Side-chain replacements in a nanobody against a glutaredoxin domain-containing protein

The target is a glutaredoxin domain-containing protein from Streptosporangiaceae: MSAISSVLSTTAISFLAAYTLWLVLTNLPRRGYASSFKDADHGGVVLYWRPGCRFCMRLRLRLRFTRLSYHEINIWKDQEAARFVRSVADGNETVPTVTVAGRAMVNPSLQQLIDAVKVSAPQLLPAEDGRKKPSQP

The starting nanobody, numbered sequentially along its chain: QVQLQESGGGLVQAGGSLRLSCAGSGRISDFFQVAWFRQAPGKEREFVSSIYLKADLTVYRDSVKGRFTIARDNAANAVYLQMNSLKPEDTAVYYCAAFRPRSPPYYWGQGTQVTVSS

A model of the two together, with the target as the first chain:
Amino acid sequence: MSAISSVLSTTAISFLAAYTLWLVLTNLPRRGYASSFKDADHGGVVLYWRPGCRFCMRLRLRLRFTRLSYHEINIWKDQEAARFVRSVADGNETVPTVTVAGRAMVNPSLQQLIDAVKVSAPQLLPAEDGRKKPSQP
Amino acid sequence: QVQLQESGGGLVQAGGSLRLSCAGSGRISDFFQVAWFRQAPGKEREFVSSIYLKADLTVYRDSVKGRFTIARDNAANAVYLQMNSLKPEDTAVYYCAAFRPRSPPYYWGQGTQVTVSS
């Protein structure tokens, strides 16, 4: 067996493993964060997503690096969650949609989400920022 | 500009009940969301409950689920927070807030004191 054939086989196995990991990340809820609309703690951060949503995957991956506690709800498996998303996204099931202390944002960037947490739920941030009060009129 | 006014606070023994009311100078049904927040001395303001008026959905923070109920009364142009099985840790100033879609910031009331004695 040639060394080139062995390298090509190893490369093919690596691509299959990476593709399988991609499918797992895009289609499975994050263990320990999955919730239903009824059971989620709406006093914090709630992410509405669906399997196969590319923008949802990117946001969920970035959230792993923030240590931010949150709940995620698969709108394909929760009719109340789907109805909520339609109410904030002009009748569409646009995801990702995020609420922070009950306030909805459609397709937010990570920075927009973090900024909302600083204003509306600062207790979810690392201890340095947890003493800031929400903005008031 | 909308002005909100809370009422119904007071002193109650643990296990007791209170009903807070939030009324506004404008029509409550025109808001996307009406929410209750609370702030205990020395603590951050925290979300309690919200009603999403278009979707007719209610949500709660975990620590009040099953004890508090948020509801609206369009005839009275008000939103209520029914607080049952009150605990000393529920002691706080309770604020009503309302908010239109895509339009920060929240419109806030002045607050009503709720004190739960053990």
């Amino acid at each position: 067996m040639s060394a080139i054939s062995s390298v090509l086989s190893t490369t093919a196995i690596s691509f299959l493993a990476a593709y399988t990991l991609w499918l797992v990340l895009t289609n499975l809820p994050r263990r320990g964060y999955a919730s239903s609309f009824k059971d989620a703690d709406h006093g914090g951060v709630v992410l509405y997503w669906r399997p196969g949503c590319r923008f949802c995957m990117r946001l969920r991956l970035r959230l792993r690096f923030t240590r931010l506690s949150y709940h995620e709800i698969n709108i394909w498996k929760d009719q109340e969650a789907a109805r909520f998303v339609r109410s904030v996204a002009d009748g569409n099931e646009t995801v990702p949609t995020v609420t922070v202390a009950g306030r909805a944002m459609v397709n937010p960037s990570l920075q927009q989400l973090i900024d909302a947490v600083k204003v509306s739920a600062p207790q979810l941030l690392p201890a340095e920022d947890g003493r800031k009060k929400p903005s008031q009129p | 500009q909308v002005q909100l006014q809370e009422s119904g606070g007071g002193l109650v023994q643990a296990g007791g009940s209170l009903r807070l009311s939030c009324a506004g100078s404008g029509r409550i049904s025109d808001f996307f969301q009406v929410a209750w927040f609370r702030q205990a001395p020395g603590k951050e303001r925290e979300f309690v409950s919200s009603i999403y008026l278009k979707a007719d959905l209610t949500v709660y923070r975990d620590s009040v689920k099953g004890r508090f109920t948020i509801a609206r009364d369009n005839a009275a142009n008000a939103v209520y927070l029914q607080m049952n099985s009150l605990k000393p840790e529920d002691t706080a100033v309770y604020y009503c807030a309302a908010f239109r879609p895509r339009s920060p910031p929240y419109y806030w009331g002045q607050g009503t004191q709720v004190t739960v004695s053990s």

All structures and binding changes here are computed from modelled interfaces, not measured.

The first step, F99R with R102N in CDR3, is predicted to be strongly advantageous. Binder F99 packs against R103 on a target strand, and the arginine replacing it puts like charges close together, hardly an obvious gain. Position 102 has no steady contact before or after. In the framework, Y60 gains a backbone-to-backbone hydrogen bond with target H42, F47 reaches target G102 and E44 reaches target K133, while CDR3's Y106 leaves target R103. The benefit may come from this reseating, but neither replacement can be credited alone. The variant becomes the parent sequence.

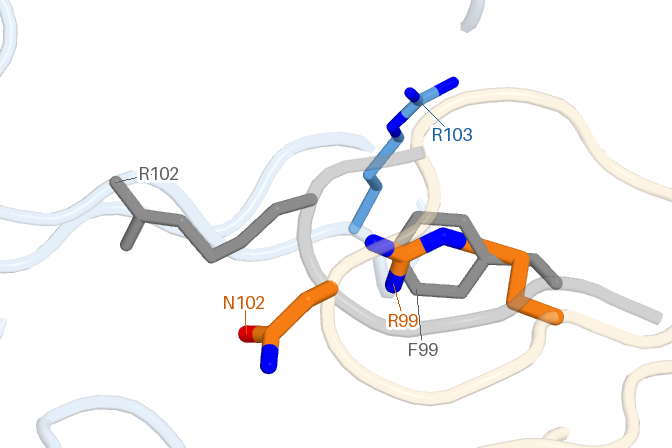
F99R and R102N near target R103, with old side chains in gray, new ones in orange and target residues in blue. Each close-up shows one of several predicted models, with close polar atoms joined by dashes; a bond that most other predictions lack is treated as absent in the text.

Next, L57I with P101S is predicted to be advantageous. In CDR2, isoleucine keeps the leucine's packing against the target's helical residues F37, R83 and F84, giving up E80. Position 101 makes no steady contact as either residue, but just along the loop N102 now hydrogen-bonds to the backbone of target A104, and the S103 backbone bonds to target R103. Removing the proline may let CDR3 settle against this strand. Both replacements join the parent sequence.

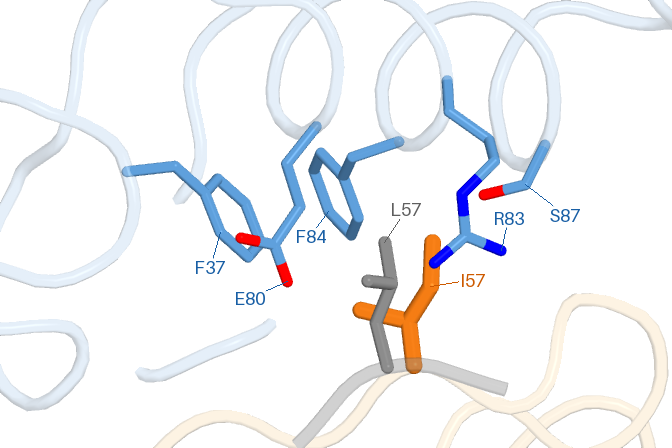
L57I beside target F37, E80, R83, F84 and S87.

R99K, N102V, P104I and P105F together are predicted to be tolerated, with no real change. Lysine keeps a positive charge near target R103 but loses the arginine's packing. Valine exchanges the hydrogen bond to target A104 for nonpolar contact with V88 and A104, while binder positions 103 to 105 let go of target R103. The new packing may offset the lost bonds. The parent sequence stays.

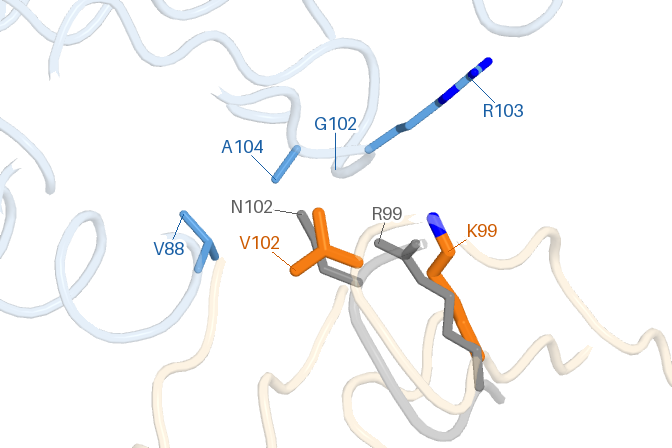
N102V and R99K with target V88, G102, R103 and A104.

The combination F32Y, Y52W, T58L and Y106K is predicted to be severely damaging. In CDR1, tyrosine packs on target V88 as phenylalanine did. In CDR2, tryptophan gives up the hydrogen bond from Y52 to the target G102 backbone but covers F84, V88 and G102. Position 58 still only grazes target F37, and position 106 loses its faint contacts. More telling, perhaps, binder A55 and I57 both lose hold of target R83, and S103 loses its bond to target R103. The set is dropped.

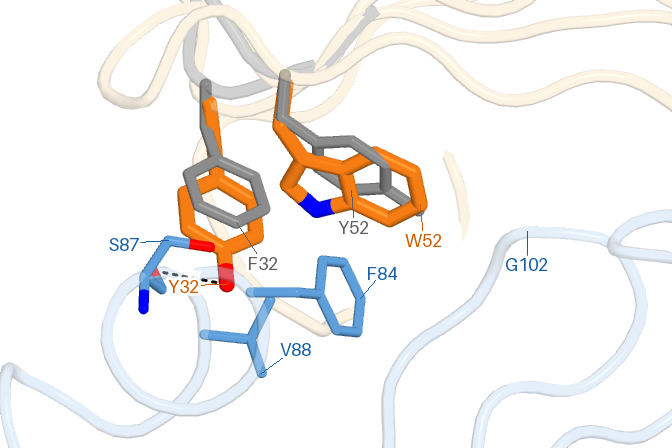
Y52W and F32Y against target F84, S87, V88 and G102.

Y52S, I57M, N102R and P105G are also predicted to be very damaging, and the variant has no reliable pose from which to read contacts. Serine cannot reproduce the packing of Y52 on target F84, arginine displaces the asparagine that bonds to target A104, and methionine and glycine add flexibility. Any of these could contribute.

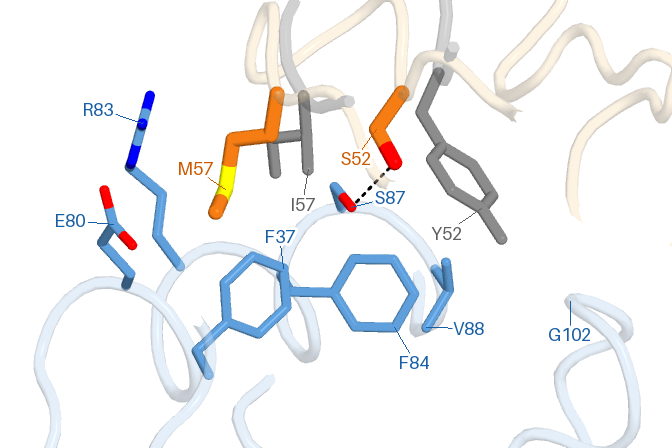
I57M and Y52S with target F37, E80, R83, F84, S87, V88 and G102.

F32H with Y52W is predicted to be tolerated, leaving binding about level. Histidine only brushes target S87 and V88, where phenylalanine packed on V88. Tryptophan rests on target F84 and G102 without the tyrosine's hydrogen bond, and binder N102 switches its backbone partner from target A104 to V88. The site evidently has room for tryptophan, so that residue alone is unlikely to explain the fourth step. The parent sequence is unchanged.

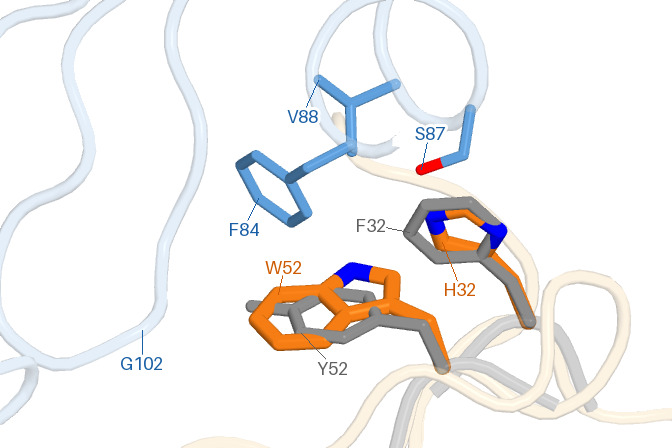
Y52W and F32H near target F84, S87, V88 and G102.

A large, damaging change is predicted for F32V, R99V, S103N and P105V. None of the new residues holds a steady contact. Position 32 leaves target V88, positions 99, 103 and 105 leave target R103, and N102 loses its bond to target A104. Valine is probably too short to reach from 32 or 99, and the set is discarded.

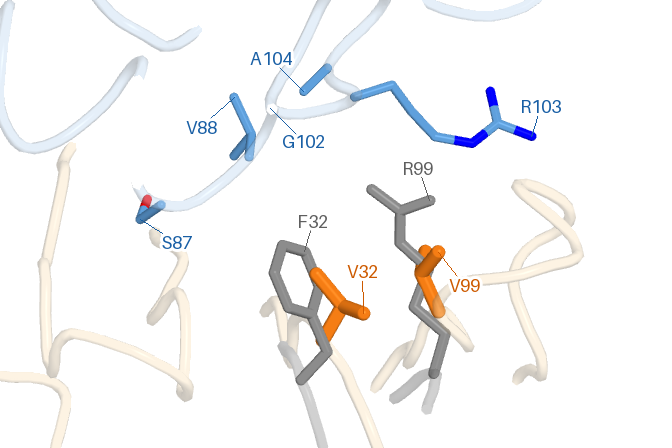
R99V and F32V with target S87, V88, G102, R103 and A104.

Y52S, T58L, N102Y and P104A are predicted to be highly damaging, with no dependable docking arrangement. The parent residues at 52, 102 and 104 hydrogen-bond to target G102, A104 and R103 respectively, so several anchors are disturbed at once. Both serine variants at 52 lose their pose, which suggests a need for the ring without proving it.

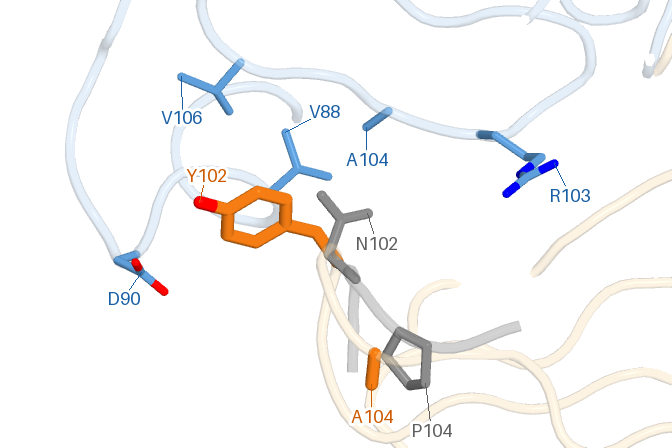
N102Y and P104A beside target V88, D90, R103, A104 and V106.

For Q33Y, Y52L, A55P and Y106M, the prediction is again strongly damaging, and the binder cannot be placed with confidence. In the parent sequence, Q33 and Y52 both hydrogen-bond to the backbone of target G102, an accessible partner because glycine has no side chain. This step replaces both, and proline may also distort the CDR2 turn where the A55 backbone bonds to target R83.

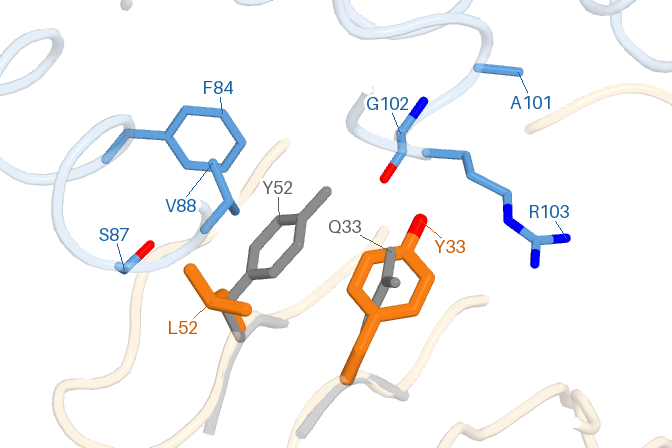
Y52L and Q33Y, laid onto the parent's pose, with target F84, S87, V88, A101, G102 and R103.

The step F32V, R99W, N102G and S103R is predicted to be heavily damaging. Valine at 32 again falls short of target V88, although Y52 picks up that contact. Tryptophan packs on target R103 without charge repulsion, but the new glycine and arginine merely skim the strand. Hydrogen bonds from binder Y60 to target H42, K65 to target D39 and P104 to target R103 disappear, so the disturbance seems to spread into the framework. The parent sequence is kept.

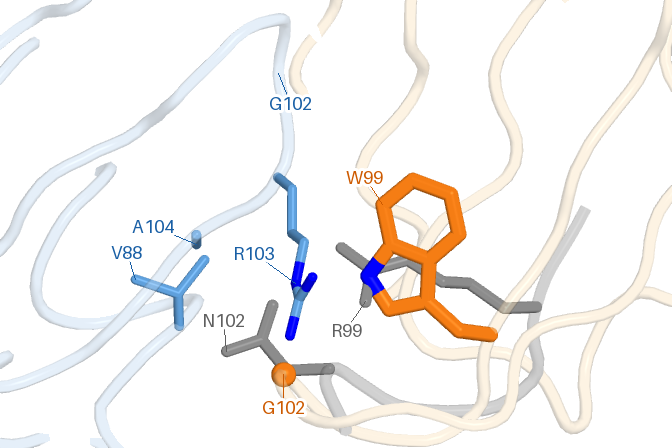
R99W and N102G with target V88, G102, R103 and A104.

Q33Y, Y52L, A55F and I57L are predicted to be very damaging, once more without a trustworthy pose. Leucine at 57 was compatible with docking in the starting design, so it is an unlikely cause. The recurring Q33Y and Y52L pair is more suspect, though phenylalanine at 55 could also crowd target R83.

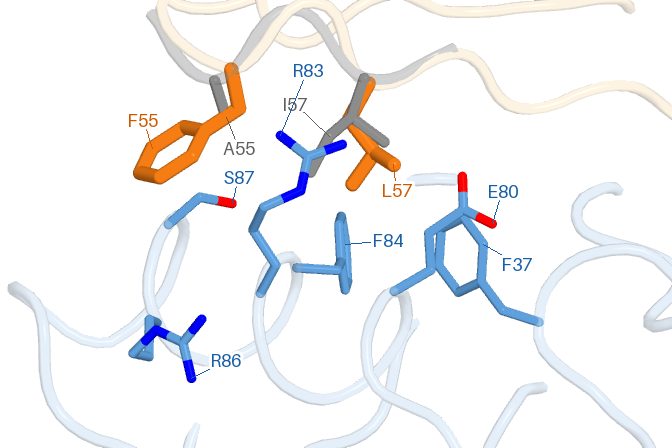
I57L and A55F, laid onto the parent's pose, with target F37, E80, R83, F84, R86 and S87.

Y52F with N102S is predicted to be damaging, though less severely. Phenylalanine packs on target F84 and V88 but lacks the hydroxyl that bonds to G102. The shorter serine hardly reaches target A104, and binder P104 loses its bond to target R103. Tryptophan also gave up the G102 bond and was tolerated, so its larger surface may compensate, or the cost here may lie with N102S. Neither replacement is retained.

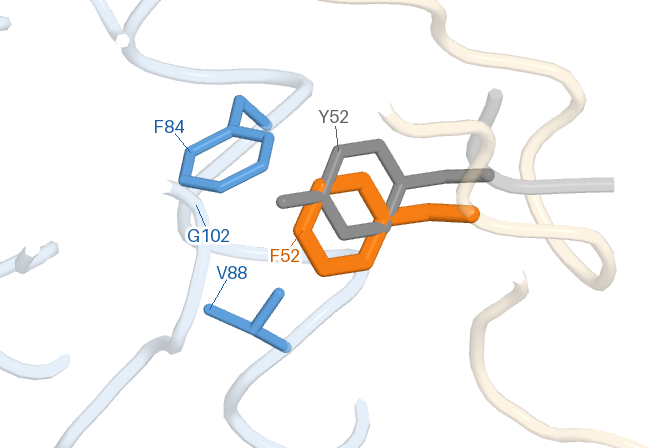
Y52F beside target F84, V88 and G102.

D56G, R99Y, P105K and Y106D are predicted to be severely damaging, leaving no well-defined complex. Of the original residues, only R99 makes substantial contact, with target R103. Losing it may matter, as may altered loop shapes from adding glycine and removing proline, but the contacts do not settle this.

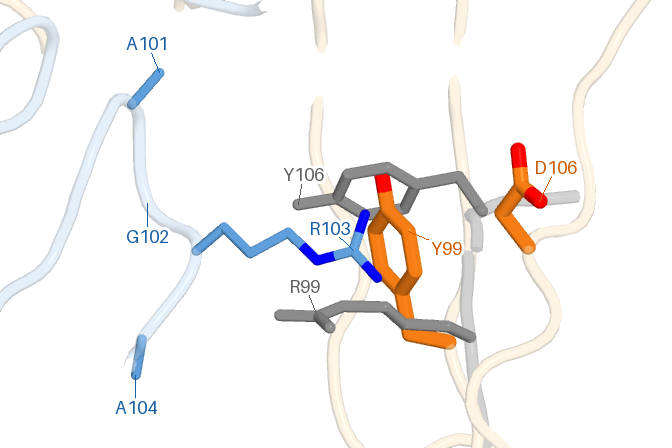
R99Y and Y106D, laid onto the parent's pose, with target A101, G102, R103 and A104.

D56E with Y106Q is predicted to be tolerated, with no net gain. The longer acid still only grazes target R83, and glutamine loses the tyrosine's slight contact with target A101 and G102. Binder S103 and P104 give up their bonds to target R103, while Y52 gains packing on target V88 and N102 on target A104. Those backbone bonds appear dispensable. The parent sequence stands.

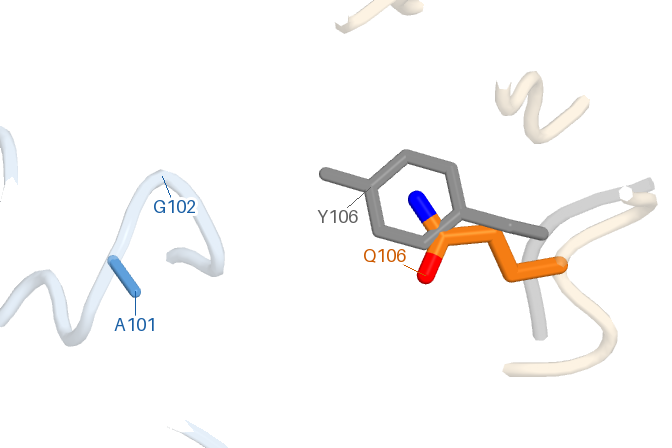
Y106Q near target A101 and G102.

Y52F, I57V, N102Y and P104Y are predicted to be strongly damaging. Valine retains target F37 but no longer reaches R83 or F84, and phenylalanine keeps F84 without the G102 bond. Tyrosine at 102 trades its predecessor's hydrogen bond for packing on target A104 and V106, while binder positions 103 and 104 lose their bonds to target R103. The thinner CDR2 contact is a plausible cause, and the set is rejected.

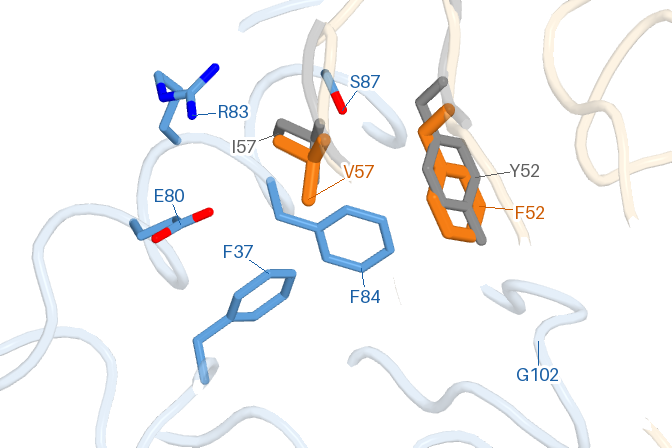
I57V and Y52F with target F37, E80, R83, F84, S87 and G102.

F32H, Y52W, P105V and Y106K together are predicted to be advantageous. Tryptophan spans target F84, V88 and G102, histidine lightly touches S87 and V88, and binder N102 bonds to the backbone of target V88 instead of A104. Binder S103 and P104 lose their bonds to target R103, but P104 now packs against it. V105 has no steady contact, and K106 just brushes target S120. Since F32H with Y52W was neutral, the gain seems to need one or both CDR3 replacements, perhaps through loop shape. The damaging fourth step also had Y52W and Y106K, so their companions matter. All four replacements are carried forward.

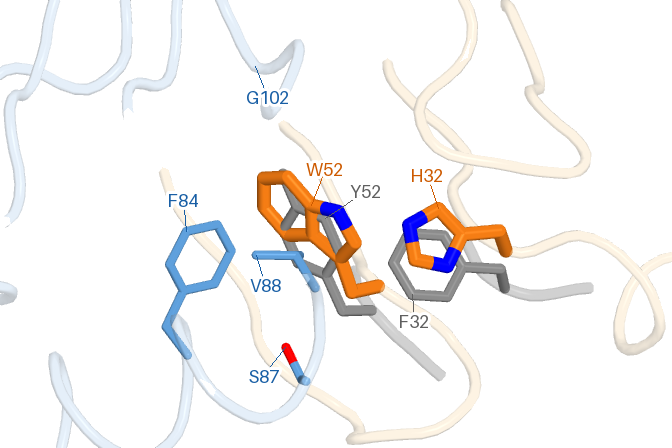
Y52W and F32H beside target F84, S87, V88 and G102.

This is the best design of the run, with a confidently modelled interface and predicted binding far better than at the start. It carries F32H, Y52W, L57I, F99R, P101S, R102N, P105V and Y106K: QVQLQESGGGLVQAGGSLRLSCAGSGRISDFHQVAWFRQAPGKEREFVSSIWLKADITVYRDSVKGRFTIARDNAANAVYLQMNSLKPEDTAVYYCAARRSNSPVKYWGQGTQVTVSS

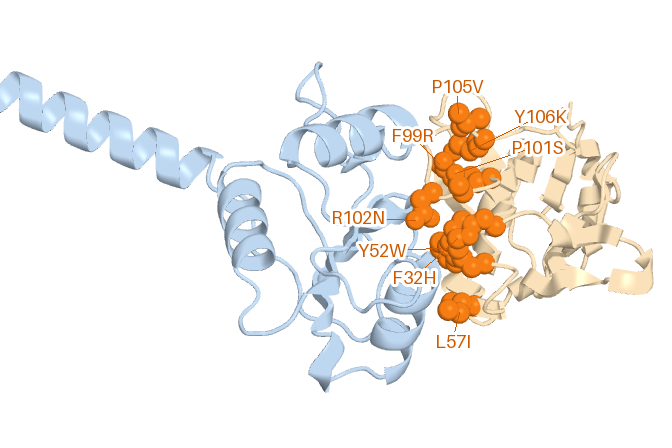
The whole final complex, with the target in pale blue, the binder in pale orange and side chains that differ from the start as orange spheres.

Against this target, the predictions favor a large aromatic at binder position 52, tryptophan or tyrosine, covering target F84 and G102, and an aliphatic residue such as isoleucine at 57, long enough to reach target F37, R83 and F84. They favor keeping Q33 bonded to the target G102 backbone and the A55 backbone bonded to target R83. Position 32 accepts phenylalanine or histidine near target V88. In CDR3, arginine or lysine at 99 fares well despite the neighboring target R103, and asparagine at 102 suits the exposed backbone, although valine is tolerated in one combination.

The framework carries much of the remaining interface, with F47, V59, Y60, D62 and K65 lying along target residues 37 to 43 and E44 against target P122. These positions were never varied, so preserving them is the cautious choice. The predictions disfavor serine, leucine or phenylalanine at 52, valine at 32 or 57, tyrosine at 33 or 102, and uncharged residues at 99. Each was tried only alongside other replacements, so these warnings are inferences from combinations.